The target is the bacterial Veg protein.

Target sequence: MKNSLSEIRKKIEAHLGEKVRVRANKGRKKIEEKYGVLEETYPCLFTVKIVEAGHKVSYSYAELLTREVEVELCSTRQKIL

Starting binder sequence: SKKEFIIREFIKGAKYLIKKIQKAKKNSDEAKSLIEIAEHRLKRLKHKAKRFFGDKYKNFKIEELEKELEKLKQ

Modelled complex:
């Protein structure tokens, strides 16, 4: 009953253009939180355009699957799993 | 293992980006954007692989992907 990589990709694709909050575990007890817009998808990764800085950051679907990265829609506060 | 799964998924992503750069028009905005993404992905991949596997990270041959990307930047 766990989400697959393809299900995660489909959820990200469904919300392209929406504003998200991304929390990433960078290792060594570092958690980064960023806000941005879901920009593009690729087979194994997607990009987010960061609101404050304007540059792109990428994340893999595997990082969502393993919960090293969490993506939450700002409009609904739903997490993409 | 979970760690190996993550690394191999990063490798798939990096390889896809390299192929996409190879097909893009040289020096186009698309190619430049993809190269930037690929560089960041390879740095993160190498960092994770070293953290997860220590010196055994070399078995994933990440440096070969870095060399391929550097050729595409020229």

All structures and binding effects described here are predicted by computation, not measured in a laboratory.

## Trial 1: p.Phe5Ile

Problem: Phe5, in the binder's first helix, rests against target Leu5, Ala62 and Leu65. Relative to the parent (the best design so far, here the starting binder), sort p.Phe5Ile into one of three predicted bins: stronger binder, weaker binder or no change.

Solution: Weaker binder, as predicted, so the mutation is dropped. Ile5 keeps no steady contact with the target, and contacts along the binder's second helix shift. Isoleucine is hydrophobic but probably too short to reach the patch that the ring covers.

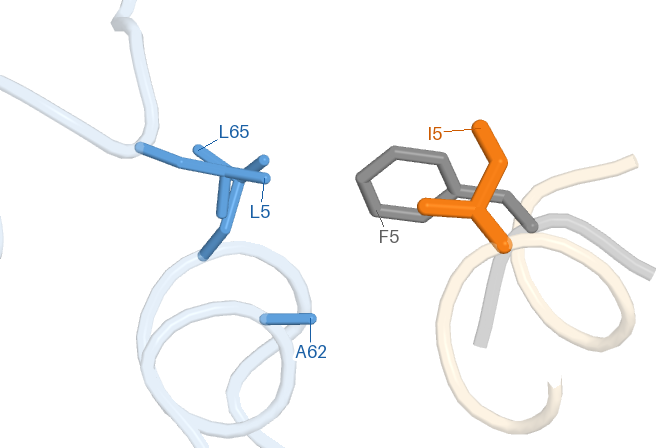
The p.Phe5Ile mutation near target Leu5, Ala62 and Leu65, with the old side chain gray, the new one orange and target residues blue. In every panel, a dashed line is a polar contact in that particular model; a bond that most other predictions lack is treated as absent in the text.

## Trial 2: p.Ile37Asn

Problem: Ile37, in the binder's second helix, lightly brushes target Tyr42, Leu45, Thr47 and Ser58. Does p.Ile37Asn strengthen predicted binding?

Solution: No, predicted binding gets much weaker, and the parent stays. The variant cannot be placed on the target with confidence. A polar amide may be costly to bury beside Tyr42 and Leu45, however light the original contacts look.

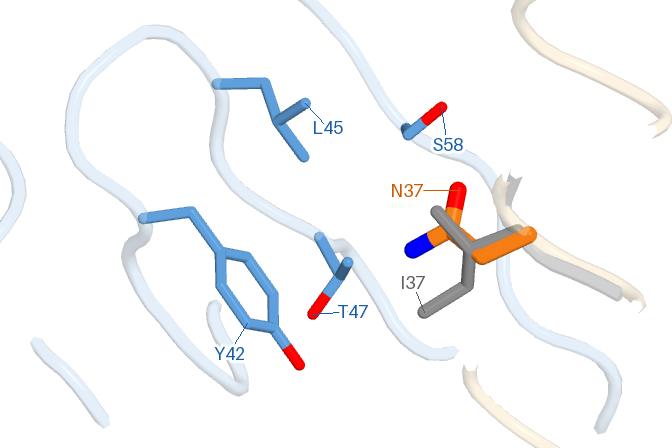
The p.Ile37Asn variant laid onto the parent's pose, with target Tyr42, Leu45, Thr47 and Ser58.

## Trial 3: p.Tyr16Asp

Problem: Tyr16, in the binder's first helix, lies against target Tyr42 and Pro43. True or false: the p.Tyr16Asp variant would outperform the parent in predicted binding.

Solution: False, it is predicted to underperform badly and is discarded. Asp16 touches Pro43 but loses Tyr42. A small, charged side chain is probably a poor substitute for a broad ring against these target rings.

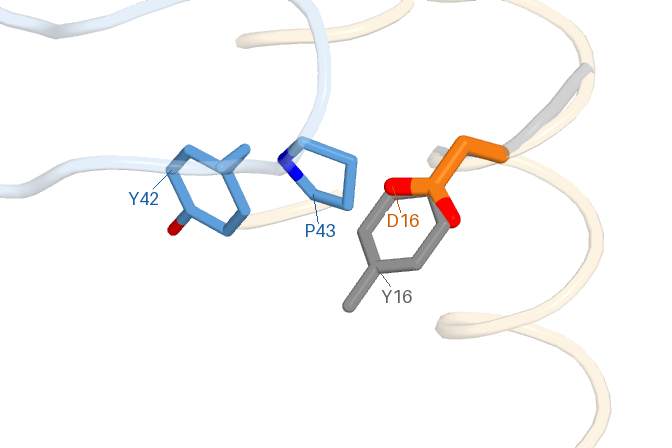
The p.Tyr16Asp mutation beside target Tyr42 and Pro43.

## Trial 4: p.Lys20Ile

Problem: One helical turn further along the binder, Lys20 also leans on target Tyr42. Is predicted binding lower or higher after p.Lys20Ile?

Solution: Much lower in the prediction, so Lys20 stays. No reliable binding arrangement emerges, leaving no new contacts to inspect. A stiff, branched hydrophobic residue may be ill suited to a spot that accommodates a flexible chain with a polar tip.

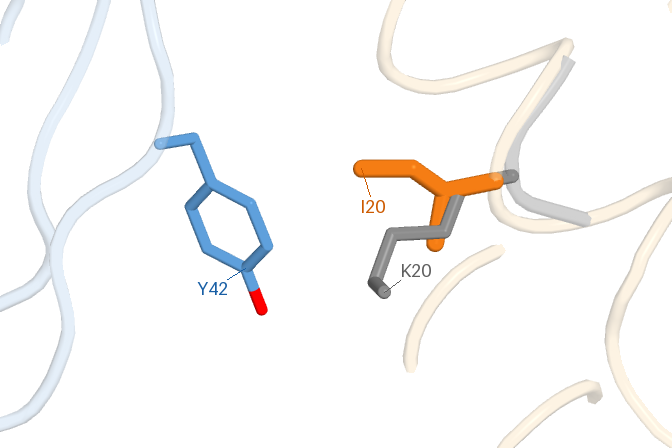
The p.Lys20Ile variant laid onto the parent's pose, with target Tyr42.

## Trial 5: p.Arg44Trp

Problem: Arg44, in the binder's second helix, forms a salt bridge with target Glu63 and a hydrogen bond to the target's Ser58 backbone, but sits near the like charge of target Lys26. Which predicted bin fits p.Arg44Trp: stronger, weaker or unchanged?

Solution: The predicted bin is weaker, and the parent stands. Trp44 lies against Lys26 but gives up both polar bonds. They seem to be worth more than relief from the charge repulsion.

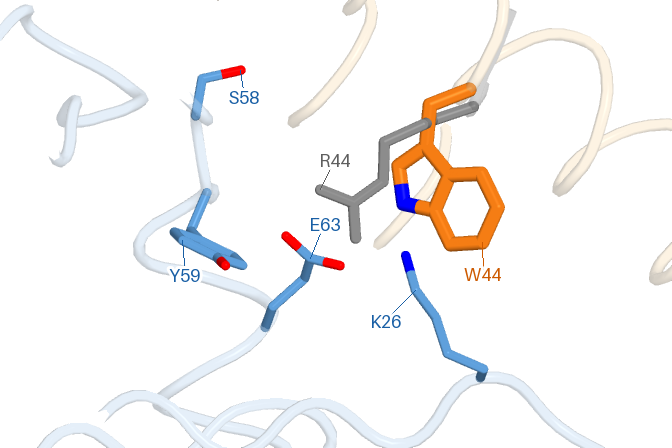
The p.Arg44Trp mutation with target Lys26, Ser58, Tyr59 and Glu63.

## Trial 6: p.Phe5Tyr

Problem: The binder's Phe5 covers target Leu5, Ala62 and Leu65. Does p.Phe5Tyr, which adds a hydroxyl to the ring, strengthen predicted binding?

Solution: No, predicted binding stays about the same, and Phe5 is retained. Tyr5 keeps Ala62 and Leu65 while losing Leu5. The aromatic ring likely does most of the work, with no net benefit from the hydroxyl.

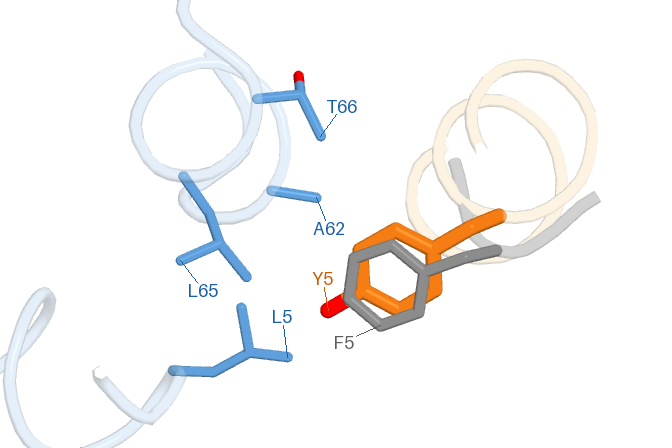
The p.Phe5Tyr mutation with target Leu5, Ala62, Leu65 and Thr66.

## Trial 7: p.Arg51Tyr

Problem: Arg51, late in the binder's second helix, only grazes target Gly27. True or false: the p.Arg51Tyr variant would beat the parent in predicted binding.

Solution: True, it is predicted to do better and becomes the parent. Tyr51 settles against Gly27, although binder Arg41 loses its contact with target Tyr59 and its salt bridge to Glu63. Glycine leaves the backbone exposed, which plausibly suits a flat ring. Removing a positive charge near target Lys26 and Arg28 may also help.

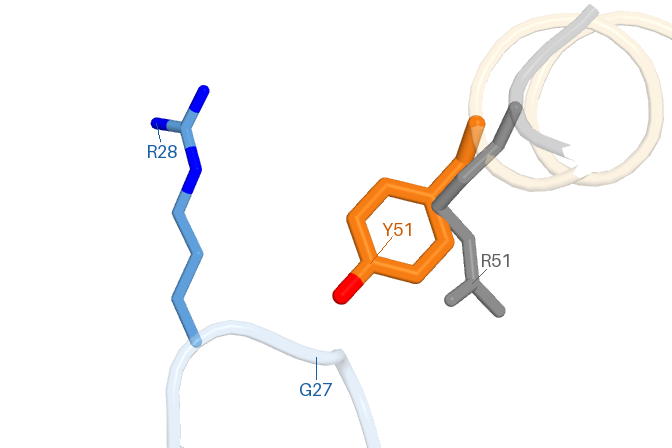
The p.Arg51Tyr mutation beside target Gly27 and Arg28.

## Trial 8: p.Tyr16His

Problem: The binder's Tyr16 sits against target Tyr42 and Pro43. Is predicted binding lower or higher after p.Tyr16His?

Solution: Far lower, by prediction, and the mutation is set aside. His16 still touches both residues, so its contacts alone do not explain the drop. Its smaller, more polar ring may cover them less effectively.

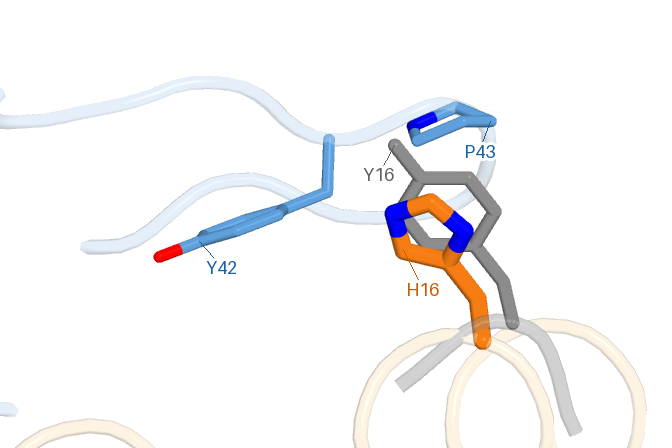
The p.Tyr16His mutation beside target Tyr42 and Pro43.

## Trial 9: p.His40Asn

Problem: His40, in the binder's second helix, has no lasting contact with the target. Sort p.His40Asn by predicted effect: stronger binder, weaker binder or no change.

Solution: A stronger binder is predicted, and Asn40 joins Tyr51 in the parent. It touches target Val57 and hydrogen-bonds to both the backbone and side chain of target Ser58. A compact amide, able to donate and accept hydrogen bonds, appears well matched to this target strand.

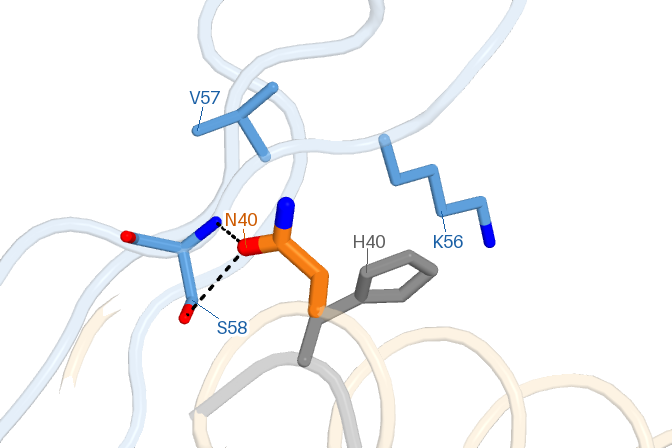
The p.His40Asn mutation with target Lys56, Val57 and Ser58.

## Trial 10: p.Phe5Gln

Problem: In the current parent, binder Phe5 contacts target Leu5, Ala62, Leu65 and Thr66. Does p.Phe5Gln strengthen predicted binding?

Solution: No, predicted binding weakens sharply, so the parent is unchanged. The variant finds no dependable position on the target. Glutamine lacks both the ring and the hydrophobic character that this largely nonpolar patch seems to prefer.

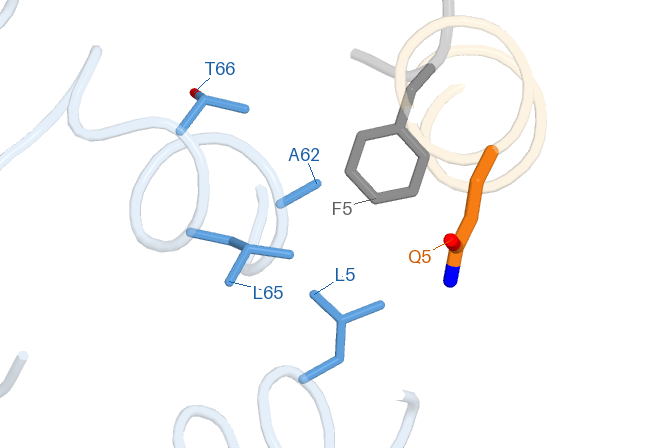
The p.Phe5Gln mutation with target Leu5, Ala62, Leu65 and Thr66.

## Trial 11: p.Ser33Ala

Problem: Ser33, early in the binder's second helix, hydrogen-bonds to target Lys56. True or false: the p.Ser33Ala variant would outperform the parent in predicted binding.

Solution: False, it is predicted to fall far behind and is not kept. Ala33 makes no steady target contact. Losing the hydroxyl, and with it the bond to Lys56, is the likely cause, despite a new salt bridge between binder Lys2 and target Glu68.

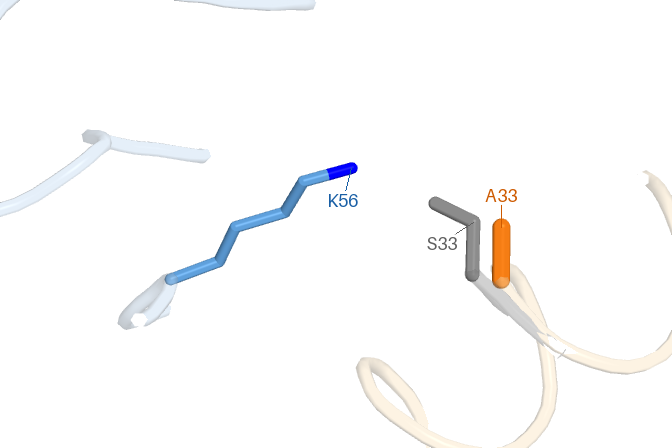
The p.Ser33Ala mutation near target Lys56.

## Trial 12: p.Ser33Asn

Problem: The parent still has Ser33 bonded to target Lys56. Is predicted binding lower or higher after p.Ser33Asn?

Solution: Higher in the prediction, and Asn33 is carried forward. It keeps the hydrogen bond to Lys56 and adds one to target Glu40. The amide can probably serve both, accepting from the lysine and donating to the glutamate.

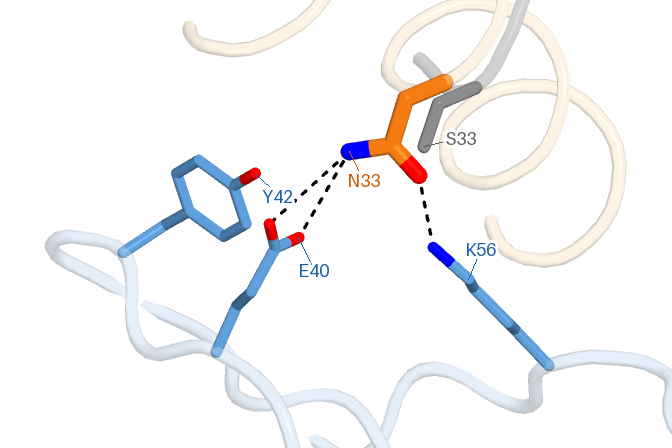
The p.Ser33Asn mutation with target Glu40, Tyr42 and Lys56.

## Trial 13: p.Tyr16Asp

Problem: The parent now carries Asn33, Asn40 and Tyr51, and its Tyr16 still meets target Tyr42 and Pro43. In this background, which predicted bin fits p.Tyr16Asp: stronger, weaker or unchanged?

Solution: Much weaker is again the prediction, and Tyr16 remains. Asp16 holds only Pro43. Binder Leu17 picks up contact with target Tyr42, but apparently cannot make up for the missing ring.

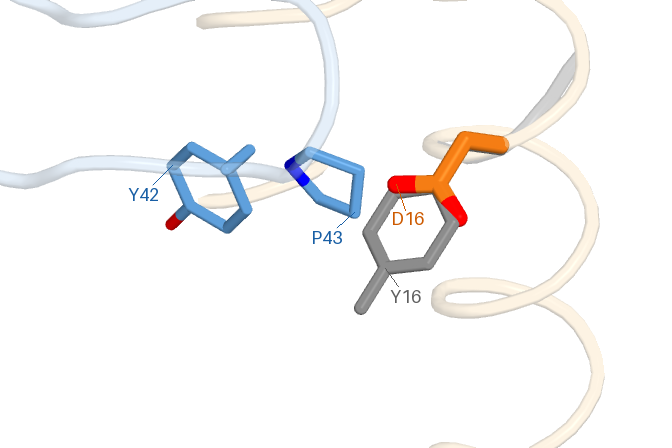
The p.Tyr16Asp mutation with target Tyr42 and Pro43.

## Trial 14: p.Ile6Thr

Problem: Ile6, in the binder's first helix, nestles against target Thr66 and Glu68. Does p.Ile6Thr strengthen predicted binding?

Solution: No, predicted binding gets far weaker, and the mutation is dropped. Thr6 only skims target Glu63, Thr66 and Glu68, and neighboring binder Phe5 loses Thr66. Threonine is branched like isoleucine, but seems too small and polar to fill the space.

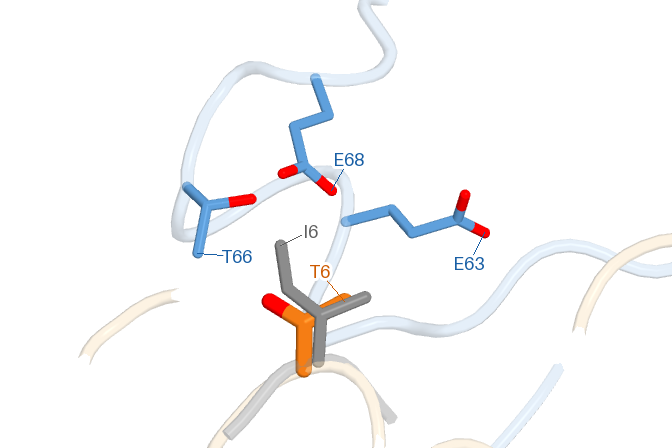
The p.Ile6Thr mutation with target Glu63, Thr66 and Glu68.

## Trial 15: p.Lys20Arg

Problem: The binder's Lys20 rests on target Tyr42. True or false: the p.Lys20Arg variant would outdo the parent in predicted binding.

Solution: False, the two are predicted to tie, so Lys20 is kept. Arg20 makes only glancing contact with Tyr42. Another long, flexible, polar side chain seems acceptable even without close packing.

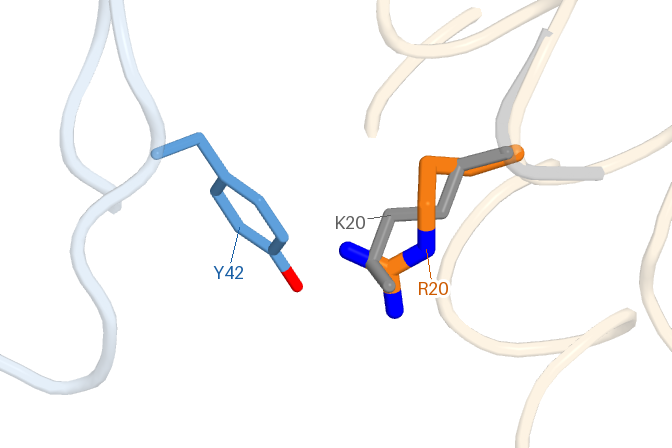
The p.Lys20Arg mutation beside target Tyr42.

## Trial 16: p.Arg41His

Problem: Arg41, midway along the binder's second helix, touches target Leu45 and Ser58, and hydrogen-bonds to target Ser58, Ser60 and the Tyr59 backbone. Is predicted binding lower or higher after p.Arg41His?

Solution: Neither; the prediction is essentially the same, and Arg41 stays. His41 keeps the Leu45 contact and still touches and hydrogen-bonds to Ser58, but loses Tyr59 and Ser60. The retained contacts may be the ones that matter most.

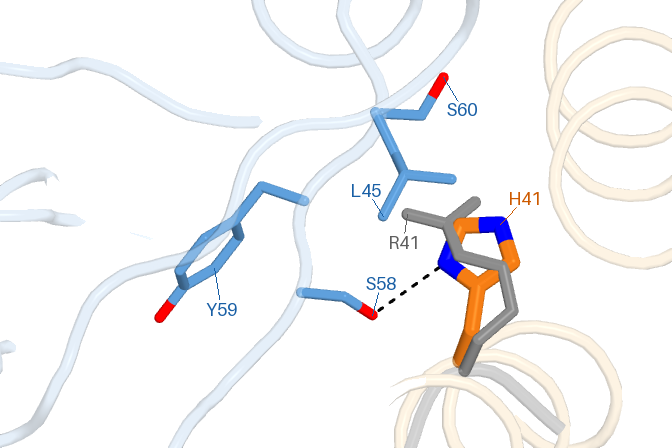
The p.Arg41His mutation with target Leu45, Ser58, Tyr59 and Ser60.

## Trial 17: p.Glu9Val

Problem: Glu9, in the binder's first helix, lies against target Ala62. Sort p.Glu9Val into a predicted bin: stronger binder, weaker binder or no change.

Solution: A much weaker binder is predicted, and the parent stands. Val9 touches target Leu5 and Cys44 as well as Ala62, yet binder Phe5 loses target Ala62 and Thr66, and binder Ile6 loses target Glu68. The branched valine may shift the helix, gaining local contact at its neighbors' expense.

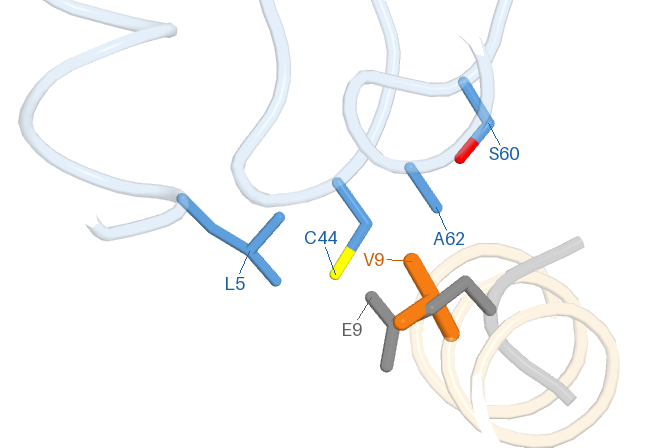
The p.Glu9Val mutation with target Leu5, Cys44, Ser60 and Ala62.

## Trial 18: p.Lys2Met

Problem: Lys2, at the start of the binder's first helix, touches target Thr66 and forms a salt bridge with target Glu68. Does p.Lys2Met strengthen predicted binding?

Solution: No, predicted binding hardly changes, and Lys2 is retained. Met2 keeps the Thr66 contact without the salt bridge. That charge pair probably contributes little, as is common where water can reach it.

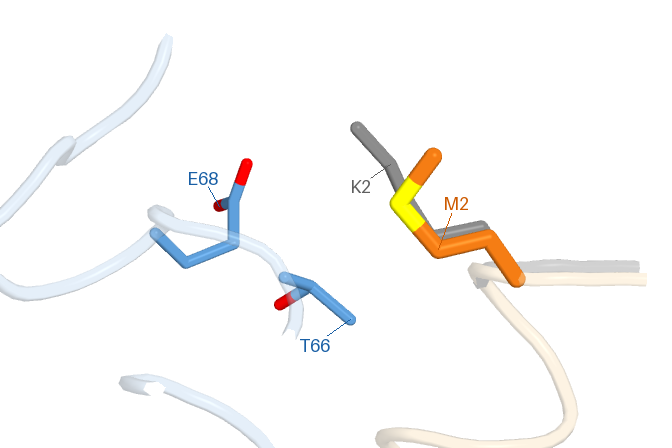
The p.Lys2Met mutation with target Thr66 and Glu68.

## Trial 19: p.Lys20Gln

Problem: Lys20 of the binder contacts target Tyr42. True or false: the p.Lys20Gln variant would outperform the parent in predicted binding.

Solution: False, the prediction is a tie, and the parent is kept. Gln20 has no steady target contact, so neither the charge nor the touch on Tyr42 appears essential. Isoleucine's poor showing here more likely reflects its shape or hydrophobicity.

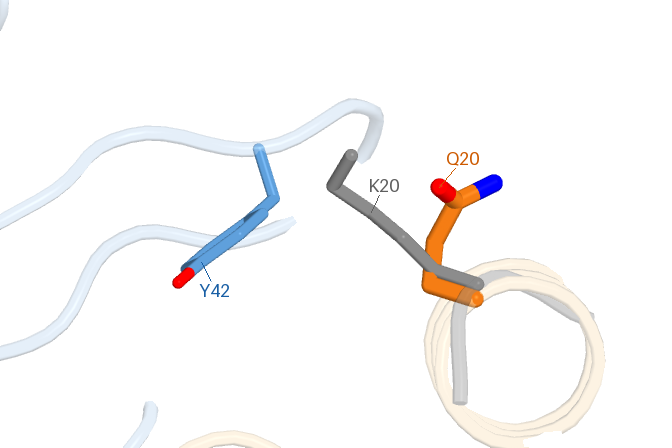
The p.Lys20Gln mutation near target Tyr42.

## What the target wants

The best design carries p.Ser33Asn, p.His40Asn and p.Arg51Tyr. It is predicted to bind far better than the starting binder, with a confidently modelled interface.

Final binder sequence: SKKEFIIREFIKGAKYLIKKIQKAKKNSDEAKNLIEIAENRLKRLKHKAKYFFGDKYKNFKIEELEKELEKLKQ

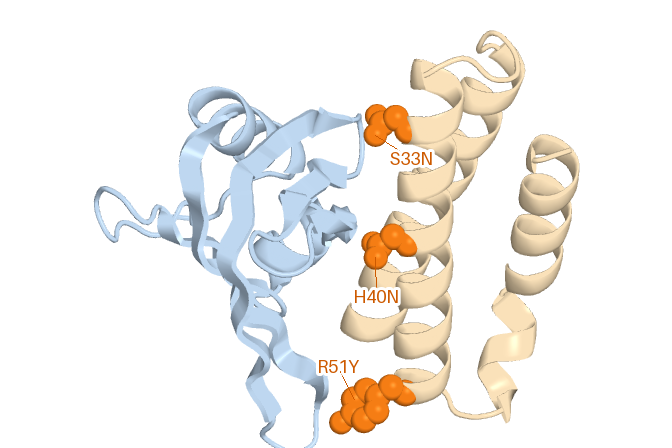
The whole final complex, with the target pale blue, the binder pale orange and side chains that differ from the start as orange spheres.

On the binder's first helix, the predictions favor an aromatic ring at position 5 for the target patch around Ala62 and Leu65, isoleucine at 6 against target Thr66 and Glu68, and tyrosine at 16 against target Tyr42 and Pro43.

On the second helix, they favor hydrophobic Ile37 near target Tyr42 and Thr47, flanked by hydrogen-bonding amides: Asn33 for target Glu40 and Lys56, and Asn40 for target Ser58. They also favor Arg44, paired with target Glu63, and Tyr51, which lies on target Gly27 and in the final model hydrogen-bonds to the target's Arg28 backbone.

The predictions tolerate methionine at binder position 2, histidine at 41, and arginine or glutamine at 20. They disfavor smaller or more polar replacements at 6, 16 and 37, loss of the ring at 5, loss of the polar bonds at 33 and 44, and branched hydrophobic residues at 9 and 20.